Designing a nanobody against a bacterial HIT domain-containing protein

An aspartate on a surface loop is the most distinctive residue of this site on a bacterial HIT domain-containing protein. Around it lie further loops and a helix bearing glutamates. The binder is a 113-residue nanobody.

Target sequence: MKSDPKECLYCQNNETLHNLMIEFAELSVSRVFLFKEQTYRGRCLVAYKDHANDLNELSDEDRNAFMEDVTRVTRAMQKAFNPEKINYGAYSDKLSHLHFHLAPKYVDGPDYGGTFQMNPGKVYLTDAEYQELIEAVKKEL

Starting nanobody: EVQLVESGGGVVQPGGSLRLSCVASRITKIPAFMAWYRQTPGNQRDWLATIYLSGVAFYADSVKGRFTVSRDNAKNTVYLQMNSLRPEDTALYYCRDSFRNYWGQGTLVTVSS

This is the structural model for those sequences.
Amino acid sequence: MKSDPKECLYCQNNETLHNLMIEFAELSVSRVFLFKEQTYRGRCLVAYKDHANDLNELSDEDRNAFMEDVTRVTRAMQKAFNPEKINYGAYSDKLSHLHFHLAPKYVDGPDYGGTFQMNPGKVYLTDAEYQELIEAVKKEL
Amino acid sequence: EVQLVESGGGVVQPGGSLRLSCVASRITKIPAFMAWYRQTPGNQRDWLATIYLSGVAFYADSVKGRFTVSRDNAKNTVYLQMNSLRPEDTALYYCRDSFRNYWGQGTLVTVSS
Repeated sequence: MKSDPKECLYCQNNETLHNLMIEFAELSVSRVFLFKEQTYRGRCLVAYKDHANDLNELSDEDRNAFMEDVTRVTRAMQKAFNPEKINYGAYSDKLSHLHFHLAPKYVDGPDYGGTFQMNPGKVYLTDAEYQELIEAVKKEL
Repeated sequence: EVQLVESGGGVVQPGGSLRLSCVASRITKIPAFMAWYRQTPGNQRDWLATIYLSGVAFYADSVKGRFTVSRDNAKNTVYLQMNSLRPEDTALYYCRDSFRNYWGQGTLVTVSS
């Protein structure tokens, strides 16, 4: 599916983006966000810096750089949050701008052993708590 | 250093109830991610329930319907209400700050006739 950068929340840096997530880092080819809905404690997103609709639109070099950025965030999240696993989701039926959800899973958390819910809508934190989670990840990037 | 202190353990008959408390002290921020575990001798700690700052809670299947976790953020206290207790619930019960990875020293629950 073809998407329009002028309707893309990542490209426009619009209010919808700011309602859903908090940008806290830029890596080689990516922007990194903390998702505001925190059912999976520490859940981050990694979005490609430019409007690209799929992994296959990137050159080999850019695709490898993007996946390196994703892995760097994974390692930081492992150190910051000590999850049992990280679940990765790249679901773009409605928003095609290339991005991965990185959802930490814990044995003492929801949905361990199953798929993570894309939009649970249950757990929101204070600004101070969001910053505490962000600083924990940034410290390890 | 955050300090977690559990209380409310004791001896209770099968079918009885207890309410455990976990008070967090020496804190600068309210712990957002709190959990209850229990441990029997020679075994790993078993997860029971998790509660987030908002009051949203998740439970292990083994205690779902019998145990309820709650919190009073003004008192920095998390509770575990345990109903319909069974002899197999006999254990040392711990609270944990799951994000900061702090544990209390535990409170003993004995379920016996």

Numbering is sequential along each chain, rather than following an antibody scheme. All structures and binding changes here come from computation, not from experiment.

At the start, that aspartate, target Asp108, forms a salt bridge with the nanobody's Arg96 and hydrogen bonds with its Tyr37, Thr50 and Ser98. Each mutant is made from, and compared with, the best design so far, called the template. Replacements are always in the nanobody.

1. Lys29 in CDR1 forms a salt bridge with target Glu132, and Ser98 in CDR3 hydrogen-bonds to target Asp108. What do K29Y and S98Y do? Prediction: affinity falls steeply, and the template stays. The model cannot place this mutant reliably. Tyrosine may be too bulky beside Asp108, though the charge removed at 29 could also matter.

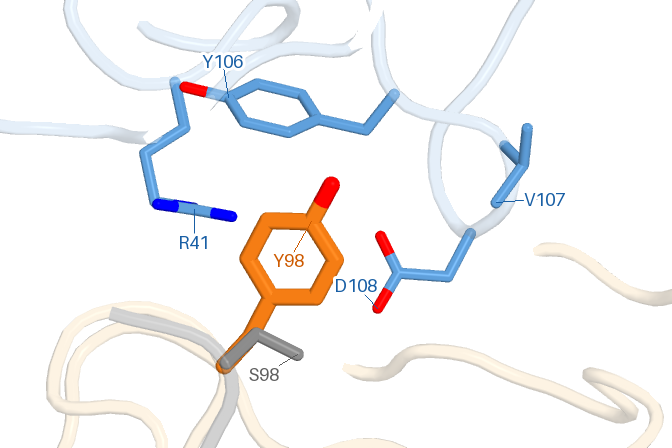
S98Y, laid onto the template's pose, is shown near target Arg41, Tyr106, Val107 and Asp108, with the old side chain gray, the new one orange and target residues blue. Each close-up shows one of several predicted models, with close polar atoms joined by dashes; the text counts only contacts that most of the models share.

2. In CDR2, Leu53 grazes target Thr126 and Glu129, Ser54 grazes target Lys122, and Val56 lightly meets target Lys122 and Val123. How do L53R, S54N and V56N fare? Prediction: affinity is essentially unchanged, so the template stays. Arg53 forms a salt bridge with Glu129, Asn54 hydrogen-bonds to the Lys122 backbone, and Asn56 only brushes Lys122. The binder's Ser98 adds a backbone hydrogen bond to target Arg41. These gains leave the flat result unexplained.

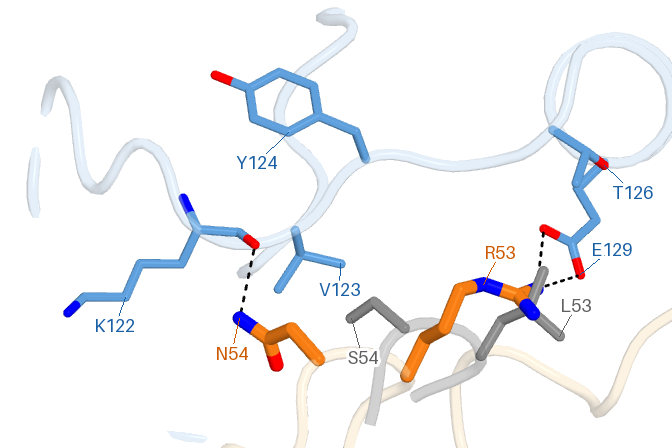
L53R and S54N are shown with target Lys122, Val123, Tyr124, Thr126 and Glu129.

3. Ala32 in CDR1 rests against target Glu129, while Ser98 bonds to target Asp108. What follows from A32R and S98G? Prediction: binding is severely impaired, and the template stands. No dependable complex emerges. Glycine lacks serine's hydroxyl, and arginine may not fit in alanine's space, despite the acid nearby.

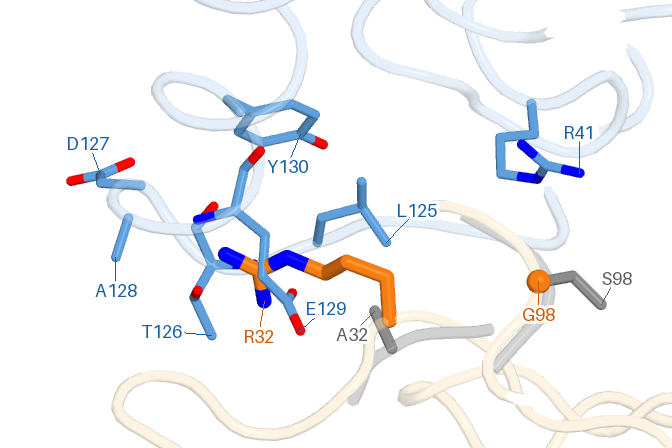
A32R and S98G, laid onto the template's pose, are shown with target Arg41 and the stretch from Leu125 to Tyr130.

4. Leu53 and Ser54 touch the target only lightly, and Ala57 has no lasting contact. What about L53R and S54N with A57S? Prediction: affinity rises, and this mutant becomes the template. Arg53 again pairs with target Glu129, Asn54 bonds to the target Lys122 backbone, and Ser98 reaches target Arg41. Ser57 has no regular partner, so these contacts do not explain the advantage over mutant 2.

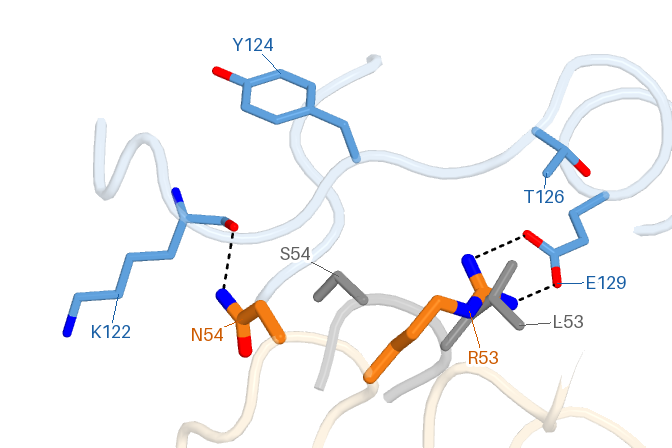
L53R and S54N are shown with target Lys122, Tyr124, Thr126 and Glu129.

5. In this template, Lys29 merely skims target Thr126, and Ile30 has no consistent partner. How does binding respond to K29G and I30P? Prediction: it improves, and both replacements are carried forward. Neither new residue holds a contact with the target. Glycine and proline may instead favor a suitable CDR1 backbone shape.

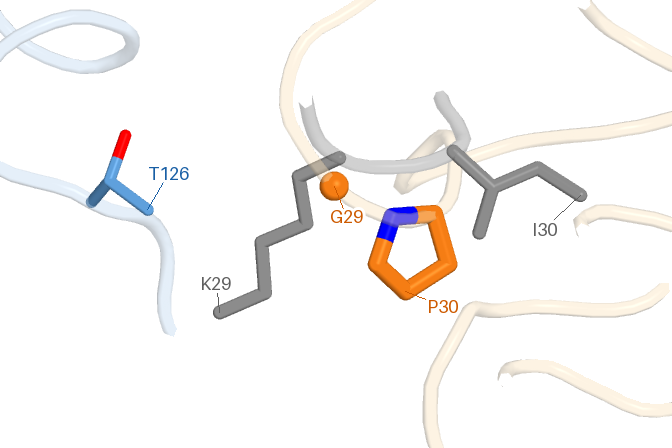
K29G and I30P are shown near target Thr126.

6. Ala32 brushes target Leu125 and Glu129, Arg53 pairs with Glu129, and Phe99 in CDR3 lies against target Glu129, Glu132 and Leu133. What do A32S, R53V and F99N bring? Prediction: a large fall in affinity leaves the template in place. The binding position is uncertain. Losing both a salt bridge and an aromatic ring against the helix is a plausible cause.

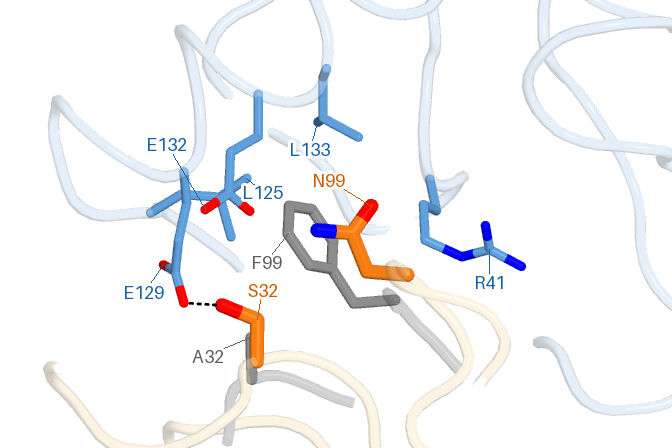
F99N and A32S are shown with target Arg41, Leu125, Glu129, Glu132 and Leu133.

7. Val56 grazes target Lys122, and Arg100 forms a salt bridge with target Glu132. What is the effect of V56N and R100H? Prediction: affinity rises, and the pair joins the template. Asn56 remains marginal, while His100 hydrogen-bonds to Glu132. A compact polar partner may suit this glutamate, but the share of each replacement is unknown.

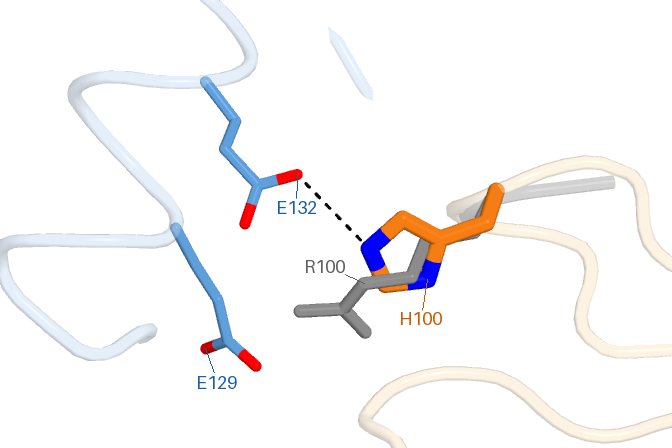
R100H is shown with target Glu129 and Glu132.

8. Phe33 sits against target Arg41, Val123 and Leu125. Tyr52 contacts target Thr39, Pro110 and Val123, and hydrogen-bonds to the Thr39 backbone. How do F33Y and Y52W fare? Prediction: binding improves, making this the template. Tyr33 keeps the ring contacts and bonds to the target Gln38 backbone. Trp52 gives up its hydrogen bond but extends to target Lys122. The binder's Ala35 now meets target Asp108, and Phe58 meets Asp108 and Gly109, suggesting a closer overall fit.

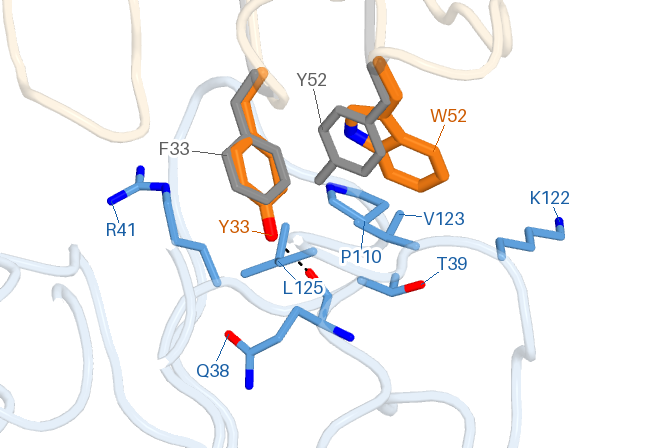
Y52W and F33Y are shown with target Gln38, Thr39, Arg41, Pro110, Lys122, Val123 and Leu125.

9. Trp52 spans target Thr39, Pro110, Lys122 and Val123, while Phe99 covers target Arg41, Glu129, Glu132 and Leu133. What happens with W52Y and F99L? Prediction: affinity falls, and the template is kept. Tyr52 misses Thr39 and Pro110, and Leu99 misses Glu132. The smaller side chains probably fill the interface less well.

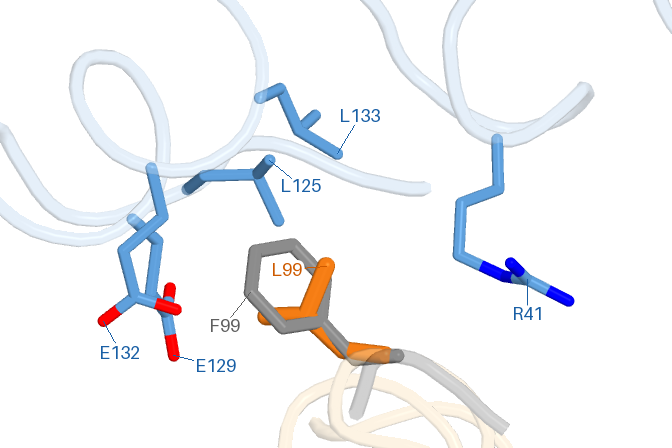
F99L is shown with target Arg41, Leu125, Glu129, Glu132 and Leu133.

10. Arg53 pairs with target Glu129, and Phe99 lies along the same helix. What do R53W and F99V do? Prediction: they greatly impair binding, so neither is kept. The model finds no convincing arrangement. Tryptophan cannot supply arginine's charge, and short, branched valine probably cannot cover the same surface as phenylalanine.

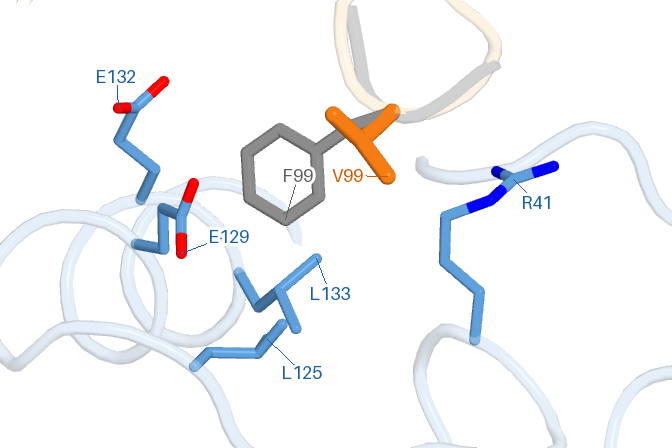
F99V, laid onto the template's pose, is shown with target Arg41, Leu125, Glu129, Glu132 and Leu133.

11. Trp52 lies across the target's loops, next to the salt bridge from Arg53 to target Glu129. What follows from W52L and R53I? Prediction: affinity drops sharply, and the template stands. Leu52 only grazes target Pro110, and Ile53 settles against target Val123. The nanobody shifts, its Tyr33 losing target Val123 and Leu125 and its Trp47 losing target Val107. The ring and the charge may together hold CDR2 in position.

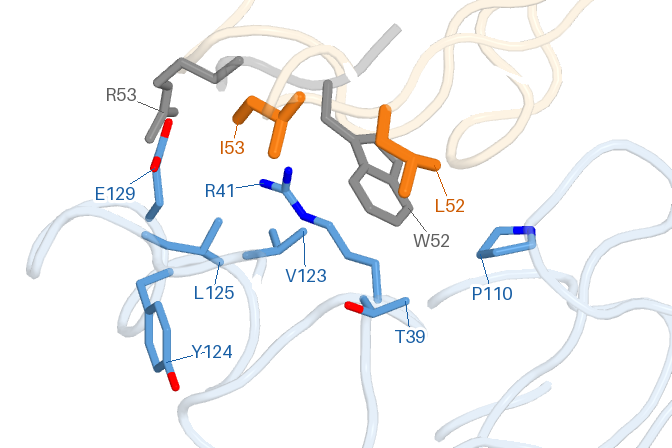
W52L and R53I are shown with target Thr39, Arg41, Pro110, Val123, Tyr124, Leu125 and Glu129.

12. Asn56 brushes target Lys122, and Phe58 covers target Asp108, Gly109 and Pro110. How does binding respond to N56K and F58D? Prediction: it is strongly impaired, and the template remains. Lys56 still skims Lys122, Asp58 retains only a faint contact with Pro110, and the binder's Trp52 loses target Thr39. Each new charge lies near a like charge, which probably compounds the loss of the ring.

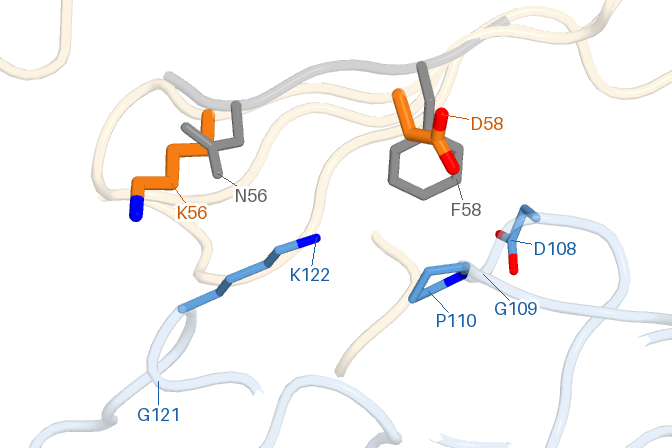
F58D and N56K are shown with target Asp108, Gly109, Pro110, Gly121 and Lys122.

13. Ala32 lightly meets target Leu125 and Glu129, and Phe58 rests on the Asp108 loop. What about A32P and F58L? Prediction: affinity falls, so both are set aside. Pro32 presses more fully on its partners, but Leu58 loses Asp108. The binder's Tyr33, Trp52 and Phe99 lose target Leu125, Thr39 and Arg41, respectively, suggesting a disturbed fit.

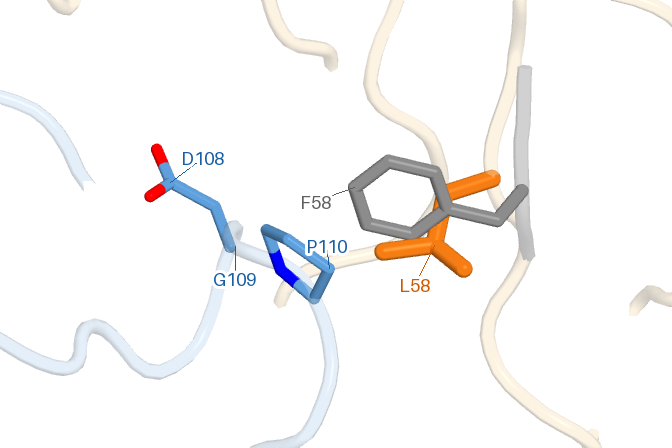
F58L is shown with target Asp108, Gly109 and Pro110.

14. Ala32 grazes target Leu125 and Glu129, and Asn54 hydrogen-bonds to the target Lys122 backbone. What do A32S and N54T bring? Prediction: affinity falls a long way, leaving the template unchanged. Ser32 keeps the same light contacts, Thr54 loses the bond, and the binder's Trp47 loses target Val107. Threonine may be too short to reach, though that hardly explains so large a fall.

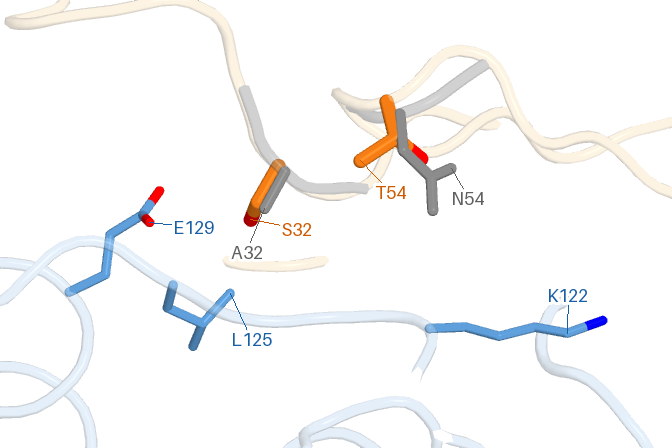
A32S and N54T are shown with target Lys122, Leu125 and Glu129.

15. Phe58 covers the target's Asp108 loop, and Phe99 bridges target Arg41 and the helix. How do F58L and F99G fare? Prediction: binding is greatly impaired, and the template holds. Leu58 retains only target Gly109, Gly99 just brushes Arg41, and the binder's Tyr33 loses target Leu125. The binder's Arg96 is no longer close to the like-charged Arg41, but any relief is apparently outweighed by the lost packing.

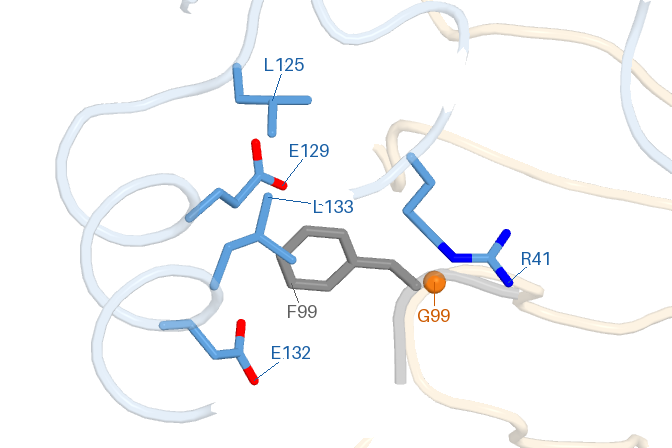
F99G is shown with target Arg41, Leu125, Glu129, Glu132 and Leu133.

The best design is mutant 8, which carries K29G, I30P, F33Y, Y52W, L53R, S54N, V56N, A57S and R100H. Its predicted affinity is far above that of the start, and its interface is modelled with confidence.

Final nanobody: EVQLVESGGGVVQPGGSLRLSCVASRITGPPAYMAWYRQTPGNQRDWLATIWRNGNSFYADSVKGRFTVSRDNAKNTVYLQMNSLRPEDTALYYCRDSFHNYWGQGTLVTVSS

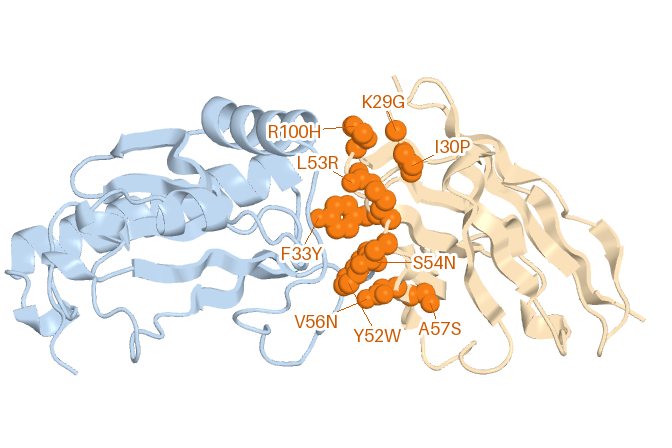
The final complex shows the target in pale blue, the binder in pale orange and side chains that differ from the start as orange spheres.

What does this target want? Replacements come in groups, so each preference is an inference. The predictions favor surrounding target Asp108 with the binder's Tyr37, Thr50, Arg96 and Ser98. They favor aromatic rings over the neighboring surface: Tyr33 against target Arg41, Val123 and Leu125, Trp47 and Phe58 on the Asp108 loop, Trp52 across the loops, and Phe99 against the helix. At the edges, they favor Arg53 for target Glu129, His100 for target Glu132, and Asn54 for the target Lys122 backbone. They disfavor mutants that shrink the rings at binder positions 52, 58 or 99, make 53 hydrophobic again, replace Ala32, Asn54 or Ser98, or bring like charges toward target Asp108 and Lys122.